The target is a bacterial 4Fe-4S ferredoxin-type domain-containing protein.

Target sequence: MTDQNPKPDVSEEKPEKAEVKNEPKAKYQYDGKTPPLNIFLHWCKACNICIAFCPHKVLEPDRDGKPILVHPEKCTQCAMCWLHCPDFAITSNYK

Starting antibody Fv, with heavy (H:) and light (L:) chains each numbered sequentially: VH: QVQLVQSGAEVKKPGASVKVSCKGSGYNLKYRYIHWVRQAPGQRLEWIGEIFAAYGKTKYNQKFKGRVTLTVDISASTAYMELSSLRSEDTAVYYCARDLERRTPDIWGQGTLVTVSS VL: DVVMTQSPLSLPVTPGEPASISCRSSQSYVSSDGKNYLNWYLQKPGQSPQLLIYGVSNRASGVPDRFSGSGSGTDFTLKISRVEAEDVGVYYCMQSDRDSTTFGQGTKVEIK

Predicted complex (target, then binder):
């Protein structure tokens, strides 16, 4: 009953694990004109995933539960919203 | 400082239209809801509708059945409410308001009295 | 159609005493983000409404801590722990749901 071993520990990895390395947040700066995201509302099924996953609360639900950009200046292009959208309704405008 | 300044009082005859303006300063109008609410004398507040400026996306109270149109001129930082086919019961003070977040009007204009009389 | 019902409609109060205003909605609403869009406003005589409480219980900026909101489901309450002379006016609750935004009838608070 006492053998929880194993922690095959050094399965490791790069230290900070879990981090998405290909999105350097600090490089993107909102220019006040181009929205950081495109949201194709027609494709969206209002699942709330993008709103819940945005770490900076860039998105809020409209009355149909679909995301709208309310704080474009807080977007860091972290990709959480568009990578997790099951309807492919969100794309980045960062070129 | 965030402010909303509305156009002046109007007197109209039944059947006419009125267009009330709401000019904002101190914030980016583009990514906010602007709400419109009216209050007839001695009555409760009544929501007319809202517009999200960046998308031109509107929602209207069904009571007005296509008599109301909300628009925004983003470059002028000004929202407009046009109400047509006016009736005497449309006499009210009309307010615009910006949301704090999520459909929460927090900064209100000073109100515009619209009087409809024959 | 949502109906918001406030009680009482008239509330004479003595300065320094607590006050409580009830708001009941005819339908419970929780948005897809898990939040309830239930707000409280004060309209002082001759003025535009001012936001006191949003999202059931959050005080708006600059609102004194003697104001508090609570509730869930269809029943909500605004409390003023010690009424002051500047608190007179008409208090409105408001709920936004999927189709509309609806205000209560108002509760007139007066000093007496």
């Amino acid at each position: 009953m006492t053998d929880q071993n194993p922690k095959p520990d050094v399965s490791e990895e790069k230290p900070e694990k879990a981090e998405v390395k290909n999105e350097p947040k600090a490089k993107y700066q909102y220019d006040g004109k181009t929205p950081p995201l495109n949201i194709f509302l027609h494709w969206c099924k209002a699942c709330n995933i993008c709103i819940a996953f945005c770490p900076h609360k860039v998105l809020e639900p409209d009355r149909d539960g679909k995301p709208i950009l309310v704080h474009p200046e807080k977007c860091t292009q972290c990709a959480m919203c568009w990578l997790h959208c099951p309807d492919f309704a969100i794309t980045s405008n960062y070129k | 400082q965030v402010q909303l300044v509305q156009s002046g009082a109007e007197v109209k005859k039944p059947g006419a239209s009125v267009k009330v303006s709401c000019k904002g300063s101190g914030y980016n109008l583009k990514y906010r809801y602007i709400h419109w609410v009216r209050q007839a004398p001695g009555q409760r507040l009544e929501w007319i509708g809202e517009i999200f400026a960046a998308y031109g996306k509107t929602k209207y109270n069904q009571k007005f059945k296509g008599r109301v149109t909300l628009t925004v001129d983003i470059s002028a930082s000004t929202a407009y409410m046009e109400l047509s086919s006016l009736r005497s019961e449309d006499t009210a003070v009309y307010y615009c308001a910006r949301d704090l977040e999520r459909r929460t009007p927090d900064i209100w204009g000073q109100g515009t009295l619209v009087t409809v009389s024959s | 159609d949502v109906v918001m019902t406030q009680s009482p409609l008239s509330l004479p109060v003595t300065p320094g005493e607590p006050a409580s205003i009830s708001c009941r909605s005819s339908q419970s609403y929780v948005s897809s983000d898990g939040k309830n869009y239930l707000n409280w406003y004060l309209q002082k005589p001759g003025q535009s409404p001012q936001l006191l409480i949003y999202g059931v219980s959050n005080r708006a900026s600059g609102v004194p801590d003697r104001f508090s909101g609570s509730g869930s489901g269809t029943d909500f309450t605004l409390k003023i722990s010690r009424v002051e002379a500047e608190d007179v006016g008409v208090y409105y609750c408001m709920q936004s749901d999927r189709d509309s935004t609806t205000f209560g009838q108002g509760t007139k608070v007066e000093i007496k």

All structures and binding effects here are computed, not measured, and reflect how a structure prediction model judges the interface.

## Mutant 1: H:Y55->R

In CDR-H2, H:Y55 rests against target I68 and hydrogen-bonds to the backbone of target L69. What happens when it becomes arginine?

Result: Predicted affinity is lower, and the starting design remains the current lead. The mutant has no reliable pose from which to read new contacts. An aromatic ring probably suits this hydrophobic target strand better than a flexible, charged side chain.

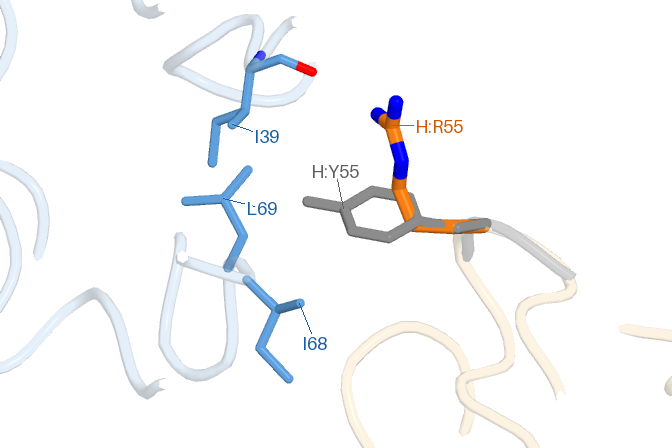
H:Y55->R is overlaid on the earlier pose, with the old side chain gray, the new one orange, and target I39, I68 and L69 blue. Each close-up shows one of several predicted models, with close polar atoms joined by dashes; the text counts only contacts that most of the models share.

## Mutant 2: L:T101->L

L:T101, in CDR-L3, forms a hydrogen bond with target R63. How does leucine fare in its place?

Result: The mutant ranks lower and is set aside. Its placement on the target is uncertain, but leucine has no hydroxyl to accept that bond, which suggests that R63 needs a polar partner here.

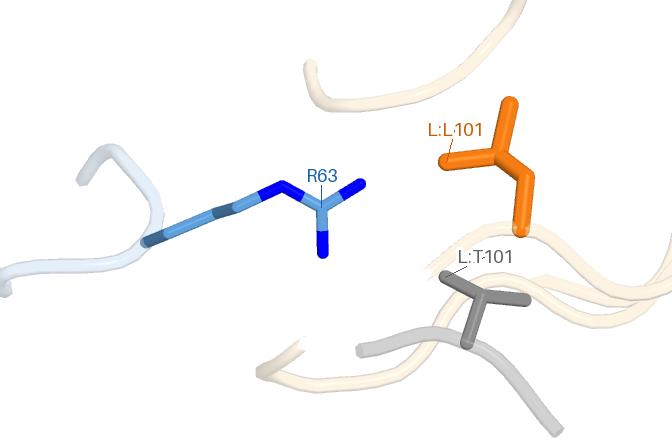
L:T101->L is shown beside target R63.

## Mutant 3: H:R32->S

H:R32, in CDR-H1, only grazes target V70 and H71. What is the effect of shortening it to serine?

Result: The mutant is predicted to bind far worse, so arginine stays. No dependable pose emerges, and the faint original contacts do not explain so large a loss. Arginine may help shape the loop that presents its neighbor H:Y31.

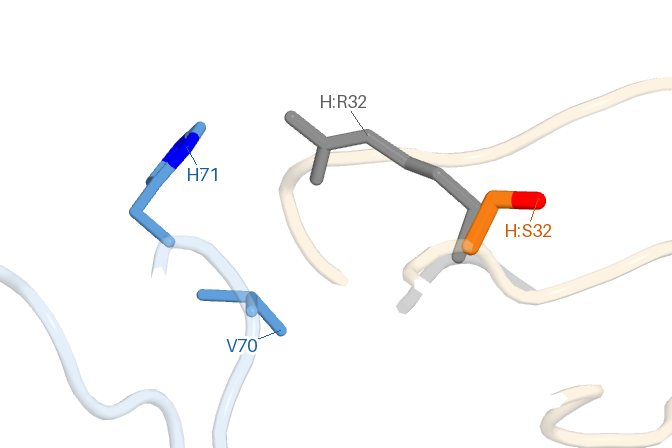
H:R32->S is overlaid on the earlier pose near target V70 and H71.

## Mutant 4: L:Y37->L

L:Y37 lies in CDR-L1 and has no consistent contact with the target. Does leucine there change the prediction?

Result: Predicted affinity is higher, and this mutant becomes the current lead. Leucine makes no lasting target contact either. Elsewhere, H:R103 gains a hydrogen bond to the backbone of target P61, while L:D33 loses its packing against that proline. The benefit seems indirect, perhaps because a smaller side chain lets nearby loops settle differently.

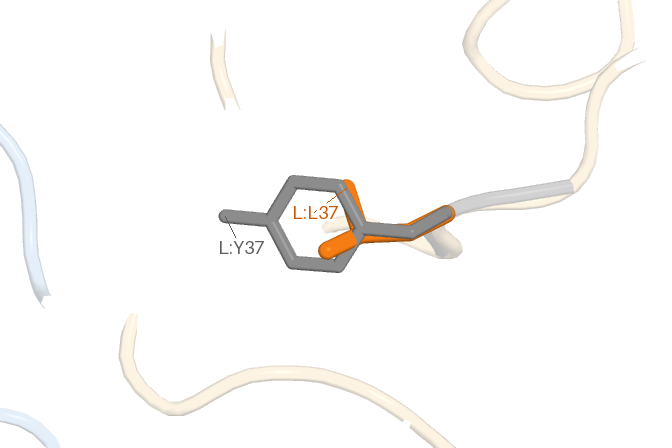
L:Y37->L is shown with the old binder overlaid on the new pose and no target residue close enough to draw.

## Mutant 5: H:E101->Y

In CDR-H3, H:E101 brushes against another acidic residue, target E60. What follows from substituting an uncharged tyrosine?

Result: The mutation is predicted to diminish binding and is not kept. Tyrosine packs against E60, H:R102 gains a salt bridge to it, and L:D33 returns to target P61. However, H:Y31 loses target V70 and P72, and H:F52 also loses V70. That hydrophobic packing appears to be worth more than the gains around E60.

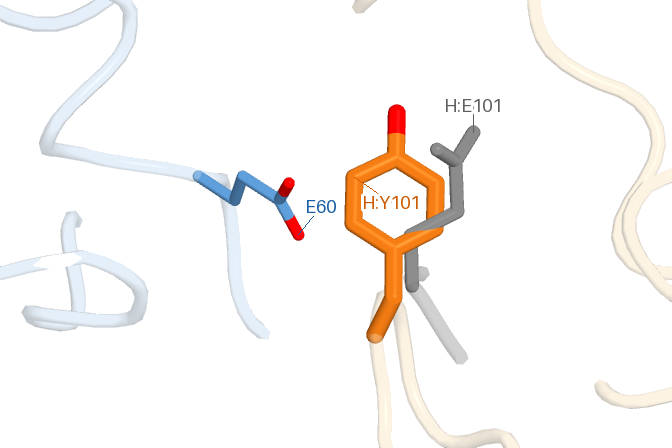
H:E101->Y appears next to target E60.

## Mutant 6: H:K30->R

H:K30, in CDR-H1, hydrogen-bonds to the backbone of target K33. How does arginine, also positive, compare?

Result: The ranking is about the same, and the current lead keeps lysine. Arginine finds no stable target contact, so the backbone bond probably contributes little.

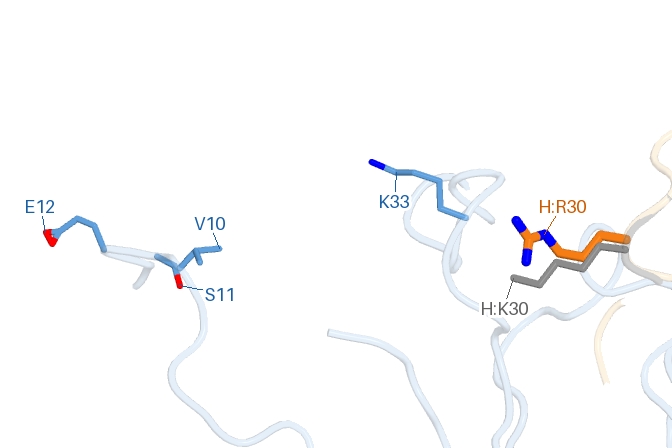
H:K30->R is drawn with target V10, S11, E12 and K33.

## Mutant 7: H:Y31->V

H:Y31 of CDR-H1 lies against target L69, V70 and P72. What does a valine do at this position?

Result: Predicted affinity is far lower, and tyrosine is retained. The model cannot place the mutant with confidence. Valine is hydrophobic but likely too short to cover the patch that the ring spans.

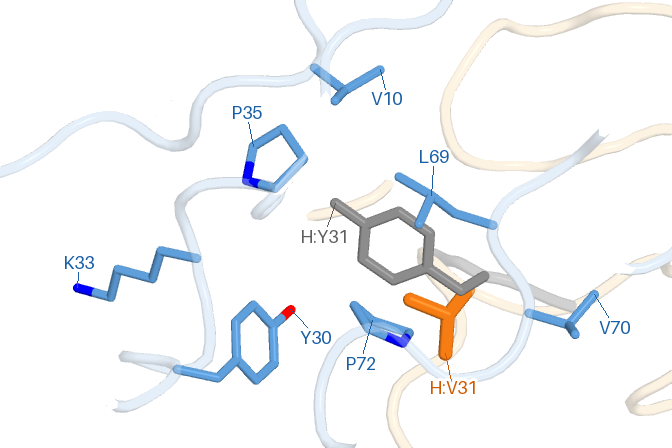
H:Y31->V is overlaid on the earlier pose among target residues including L69, V70 and P72.

## Mutant 8: H:R32->F

In the current lead, H:R32 hydrogen-bonds to the backbone of target V70. How does the design respond to phenylalanine at this CDR-H1 site?

Result: It ranks far lower, with no trustworthy pose, and the mutation is dropped. Neither small serine nor bulky phenylalanine replaces arginine, suggesting that the site needs its combination of reach, charge and hydrogen-bond donors.

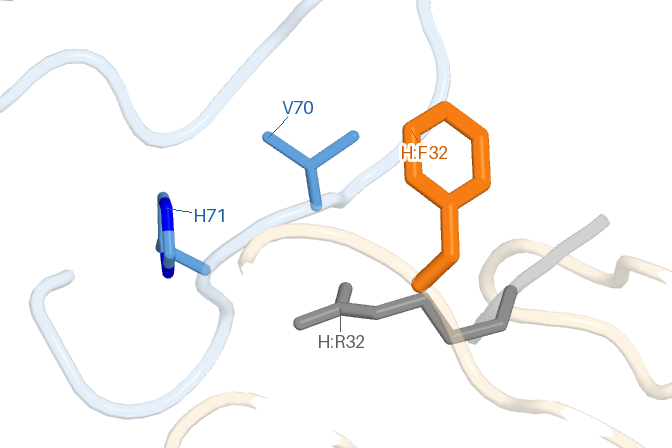
H:R32->F is shown with target V70 and H71.

## Mutant 9: L:T101->D

L:T101 in CDR-L3 still hydrogen-bonds to target R63. What if it becomes aspartate?

Result: The mutation is predicted to boost binding and joins L:Y37->L in the current lead. Aspartate forms a salt bridge with R63, and L:S96 gains a hydrogen bond to the same arginine, although H:Y33 no longer packs against target I68. With leucine ranking below threonine and aspartate above it, the likely lesson is that this position rewards complementing the charge of R63.

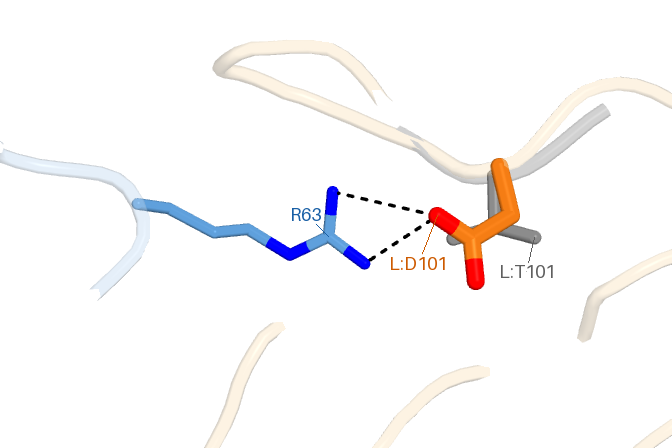
L:T101->D is drawn beside target R63.

## Mutant 10: L:S96->A

L:S96, also in CDR-L3, now hydrogen-bonds to target R63. What comes of removing its hydroxyl by mutation to alanine?

Result: The mutant is predicted to bind worse, so serine stays. Alanine hardly reaches R63, and renewed packing of H:Y33 against target I68 does not compensate. The hydroxyl appears to be a useful part of the polar network around R63.

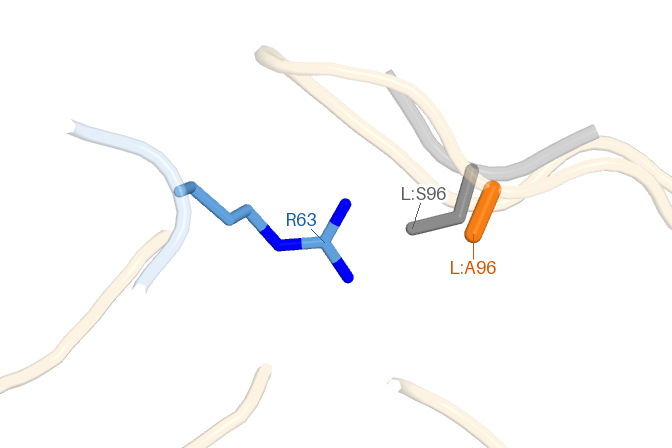
L:S96->A appears with target R63.

## Mutant 11: L:D33->N

In the current lead, L:D33 of CDR-L1 again sits against target P61. How does asparagine, similar in shape but neutral, perform?

Result: Predicted affinity is much lower, and aspartate is kept. Asparagine still packs against P61, but H:Y31 loses target V70, H:Y55 loses its bond to the target L69 backbone, and H:R102 stops packing against target E60. The negative charge may help organize the binding loops, though the local contact does not explain these distant losses.

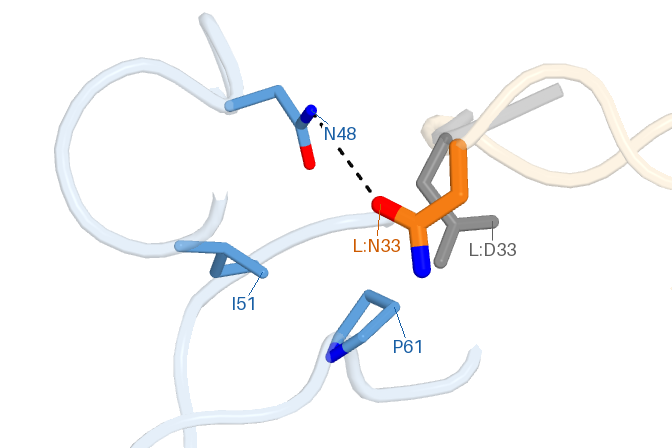
L:D33->N is shown near target N48, I51 and P61.

## Mutant 12: H:R103->K

H:R103, in CDR-H3, packs against target R63, bringing their positive charges close together. What happens with lysine?

Result: The mutant ranks far lower and is discarded. Lysine instead hydrogen-bonds to the target P61 backbone and lies against target D62. Meanwhile, H:R102 loses its packing with P61, and L:S96 loses its bond to R63. Flat guanidinium groups can stack despite their like charges, and lysine may be unable to reproduce such an arrangement.

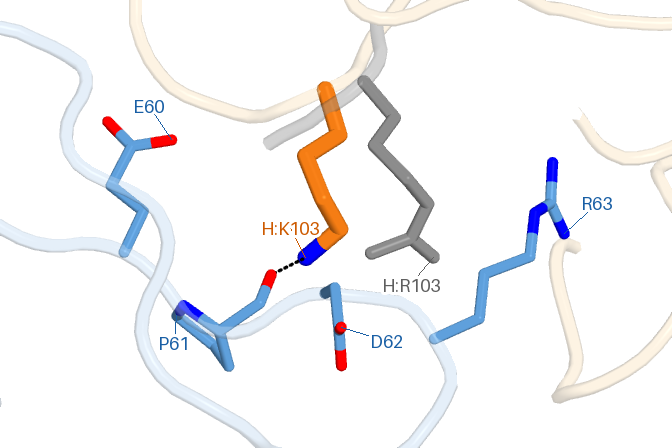
H:R103->K is drawn with target E60, P61, D62 and R63.

## Mutant 13: H:D106->A

H:D106, near the end of CDR-H3, makes no persistent target contact. What is the effect of alanine there?

Result: The mutant is predicted to bind better and becomes the current lead. Alanine does not engage the target either, and no contacts change elsewhere, so they offer no explanation. An effect of the lost charge on loop shape is one possibility.

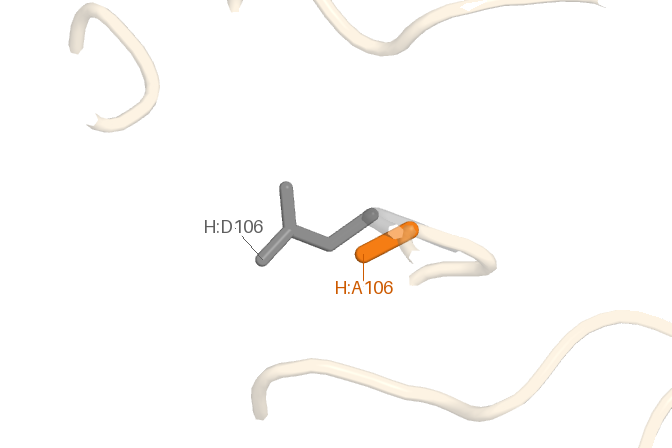
H:D106->A is shown with no target residue near enough to draw.

## Mutant 14: L:Y29->F

L:Y29, in CDR-L1, has only a glancing contact with target R63. How does phenylalanine, which lacks the hydroxyl, compare?

Result: Predicted affinity is essentially unchanged, and the current lead stands. Phenylalanine has no regular target contact, H:D99 comes near the like charge of target E60, and H:R32 loses its bond to the target V70 backbone. The hydroxyl seems dispensable, and that backbone bond alone probably does not account for the importance of H:R32.

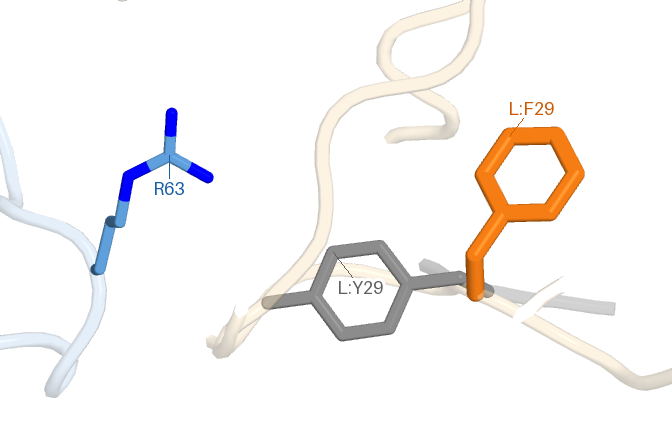
L:Y29->F appears near target R63.

## Mutant 15: H:R103->N

H:R103 of CDR-H3 remains pressed against the like-charged target R63. What does neutral asparagine do here?

Result: It is predicted to diminish binding sharply, so arginine stays. Asparagine still touches R63 without the charge repulsion, while H:R32 loses its bond to the target V70 backbone. Taken with the lysine mutant, this suggests that neither positive charge nor contact with R63 is enough, and that arginine's length and shape matter.

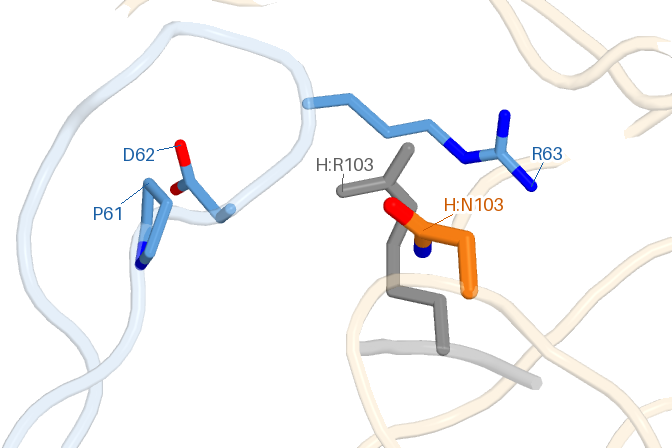
H:R103->N is shown with target P61, D62 and R63.

## Mutant 16: H:E50->W

H:E50, in CDR-H2, both packs against target R63 and forms a salt bridge with it. How does tryptophan fare?

Result: The mutant is predicted to bind much worse and is not carried forward. Its binding geometry is unresolved. Tryptophan removes a countercharge for R63 and probably crowds the space that the arginine occupies.

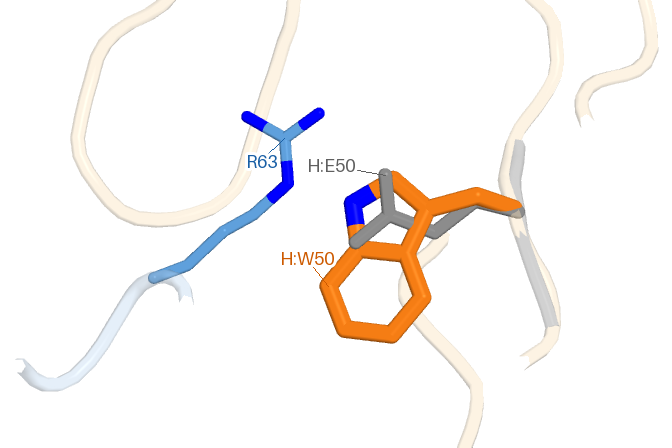
H:E50->W is overlaid on the earlier pose beside target R63.

## Mutant 17: H:Y55->R

H:Y55 in CDR-H2 now contacts target L41 as well as I68, and hydrogen-bonds to the target L69 backbone. What does arginine do in this background?

Result: The mutant ranks far below the current lead, which keeps tyrosine. The binder shifts on the target, and arginine hydrogen-bonds to the backbone of target I39 in place of the former contacts. Losses in both backgrounds suggest that the site favors a ring for hydrophobic packing, together with a well-placed hydrogen bond.

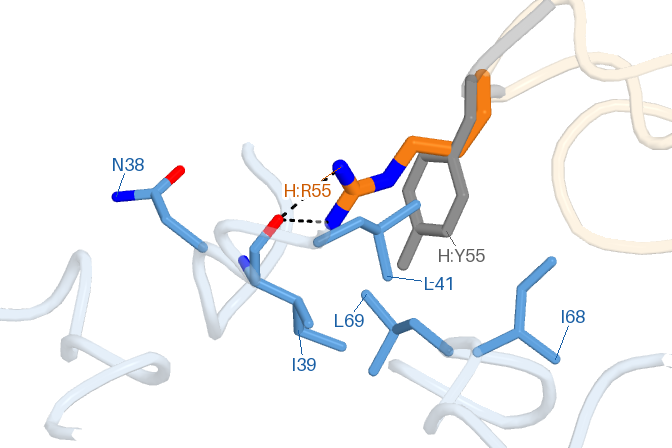
H:Y55->R is drawn among target N38, I39, L41, I68 and L69.

## Mutant 18: L:S32->T

L:S32, in CDR-L1, lightly touches target N48, P61 and G65. What difference does threonine's extra methyl group make?

Result: Predicted binding stays about level, and the mutation is not adopted. Threonine packs against G65, while H:D99 approaches the like charge of target E60. These effects may cancel, or both may be minor.

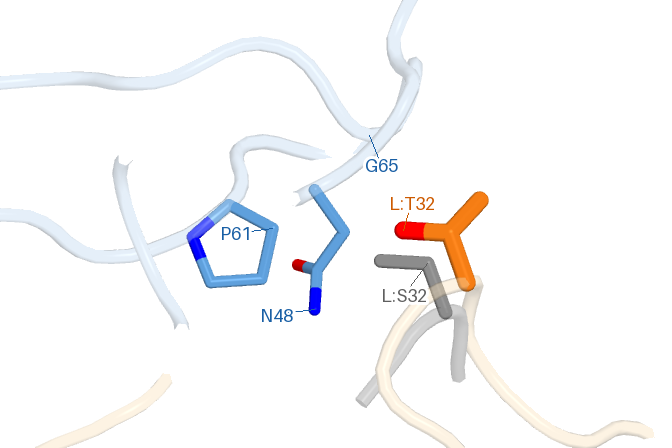
L:S32->T is shown with target N48, P61 and G65.

## The final design

The best design overall is mutant 13, which carries L:Y37->L, L:T101->D and H:D106->A. It ranks far higher than the starting design, and its interface is predicted with moderate confidence.

Final sequence: VH: QVQLVQSGAEVKKPGASVKVSCKGSGYNLKYRYIHWVRQAPGQRLEWIGEIFAAYGKTKYNQKFKGRVTLTVDISASTAYMELSSLRSEDTAVYYCARDLERRTPAIWGQGTLVTVSS VL: DVVMTQSPLSLPVTPGEPASISCRSSQSYVSSDGKNLLNWYLQKPGQSPQLLIYGVSNRASGVPDRFSGSGSGTDFTLKISRVEAEDVGVYYCMQSDRDSDTFGQGTKVEIK

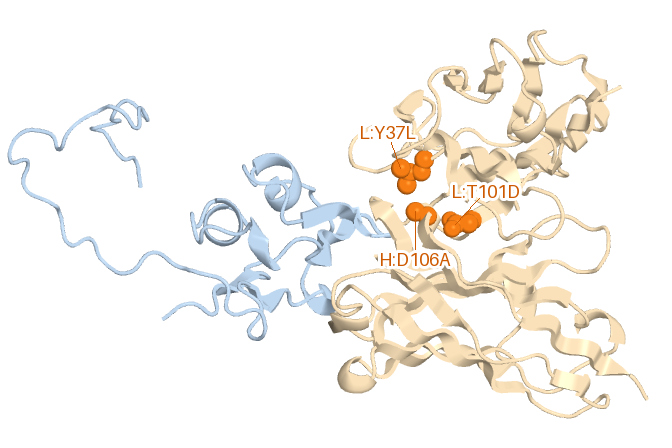
The whole final complex shows the target in pale blue and the binder in pale orange, with side chains that differ from the start as orange spheres.

## What this target wants

The predictions favor a polar, partly acidic pocket around target R63. H:E50 and L:D101 supply salt bridges, L:S96 adds a hydrogen bond, and the backbones of L:D97 and L:S100 add more. H:W47, H:K59 and H:R103 pack against R63, with arginine strongly preferred over lysine or asparagine at H:103. Nearby, H:K57 pairs with target D62 and D64, L:R98 pairs with D64, and H:R102 covers target E60 and P61, though no mutant tests these positions.

They also favor aromatic side chains over the hydrophobic patch of target L41, I68, L69, V70 and P72. H:Y31, H:F52 and H:Y55 provide that cover, with arginine preferred alongside at H:32. By target P61, aspartate is much preferred over asparagine at L:33. Away from direct contact, leucine at L:37 and alanine at H:106 raise predicted affinity, while conservative mutations at H:30, L:29 and L:32 make little difference.

The predictions argue against replacing the polar partners of target R63 with hydrophobic residues, shrinking H:Y31, or putting arginine at H:55. They also caution against judging a position by its contacts alone, since a lightly touching H:R32 and a like-charged H:R103 are both costly to replace.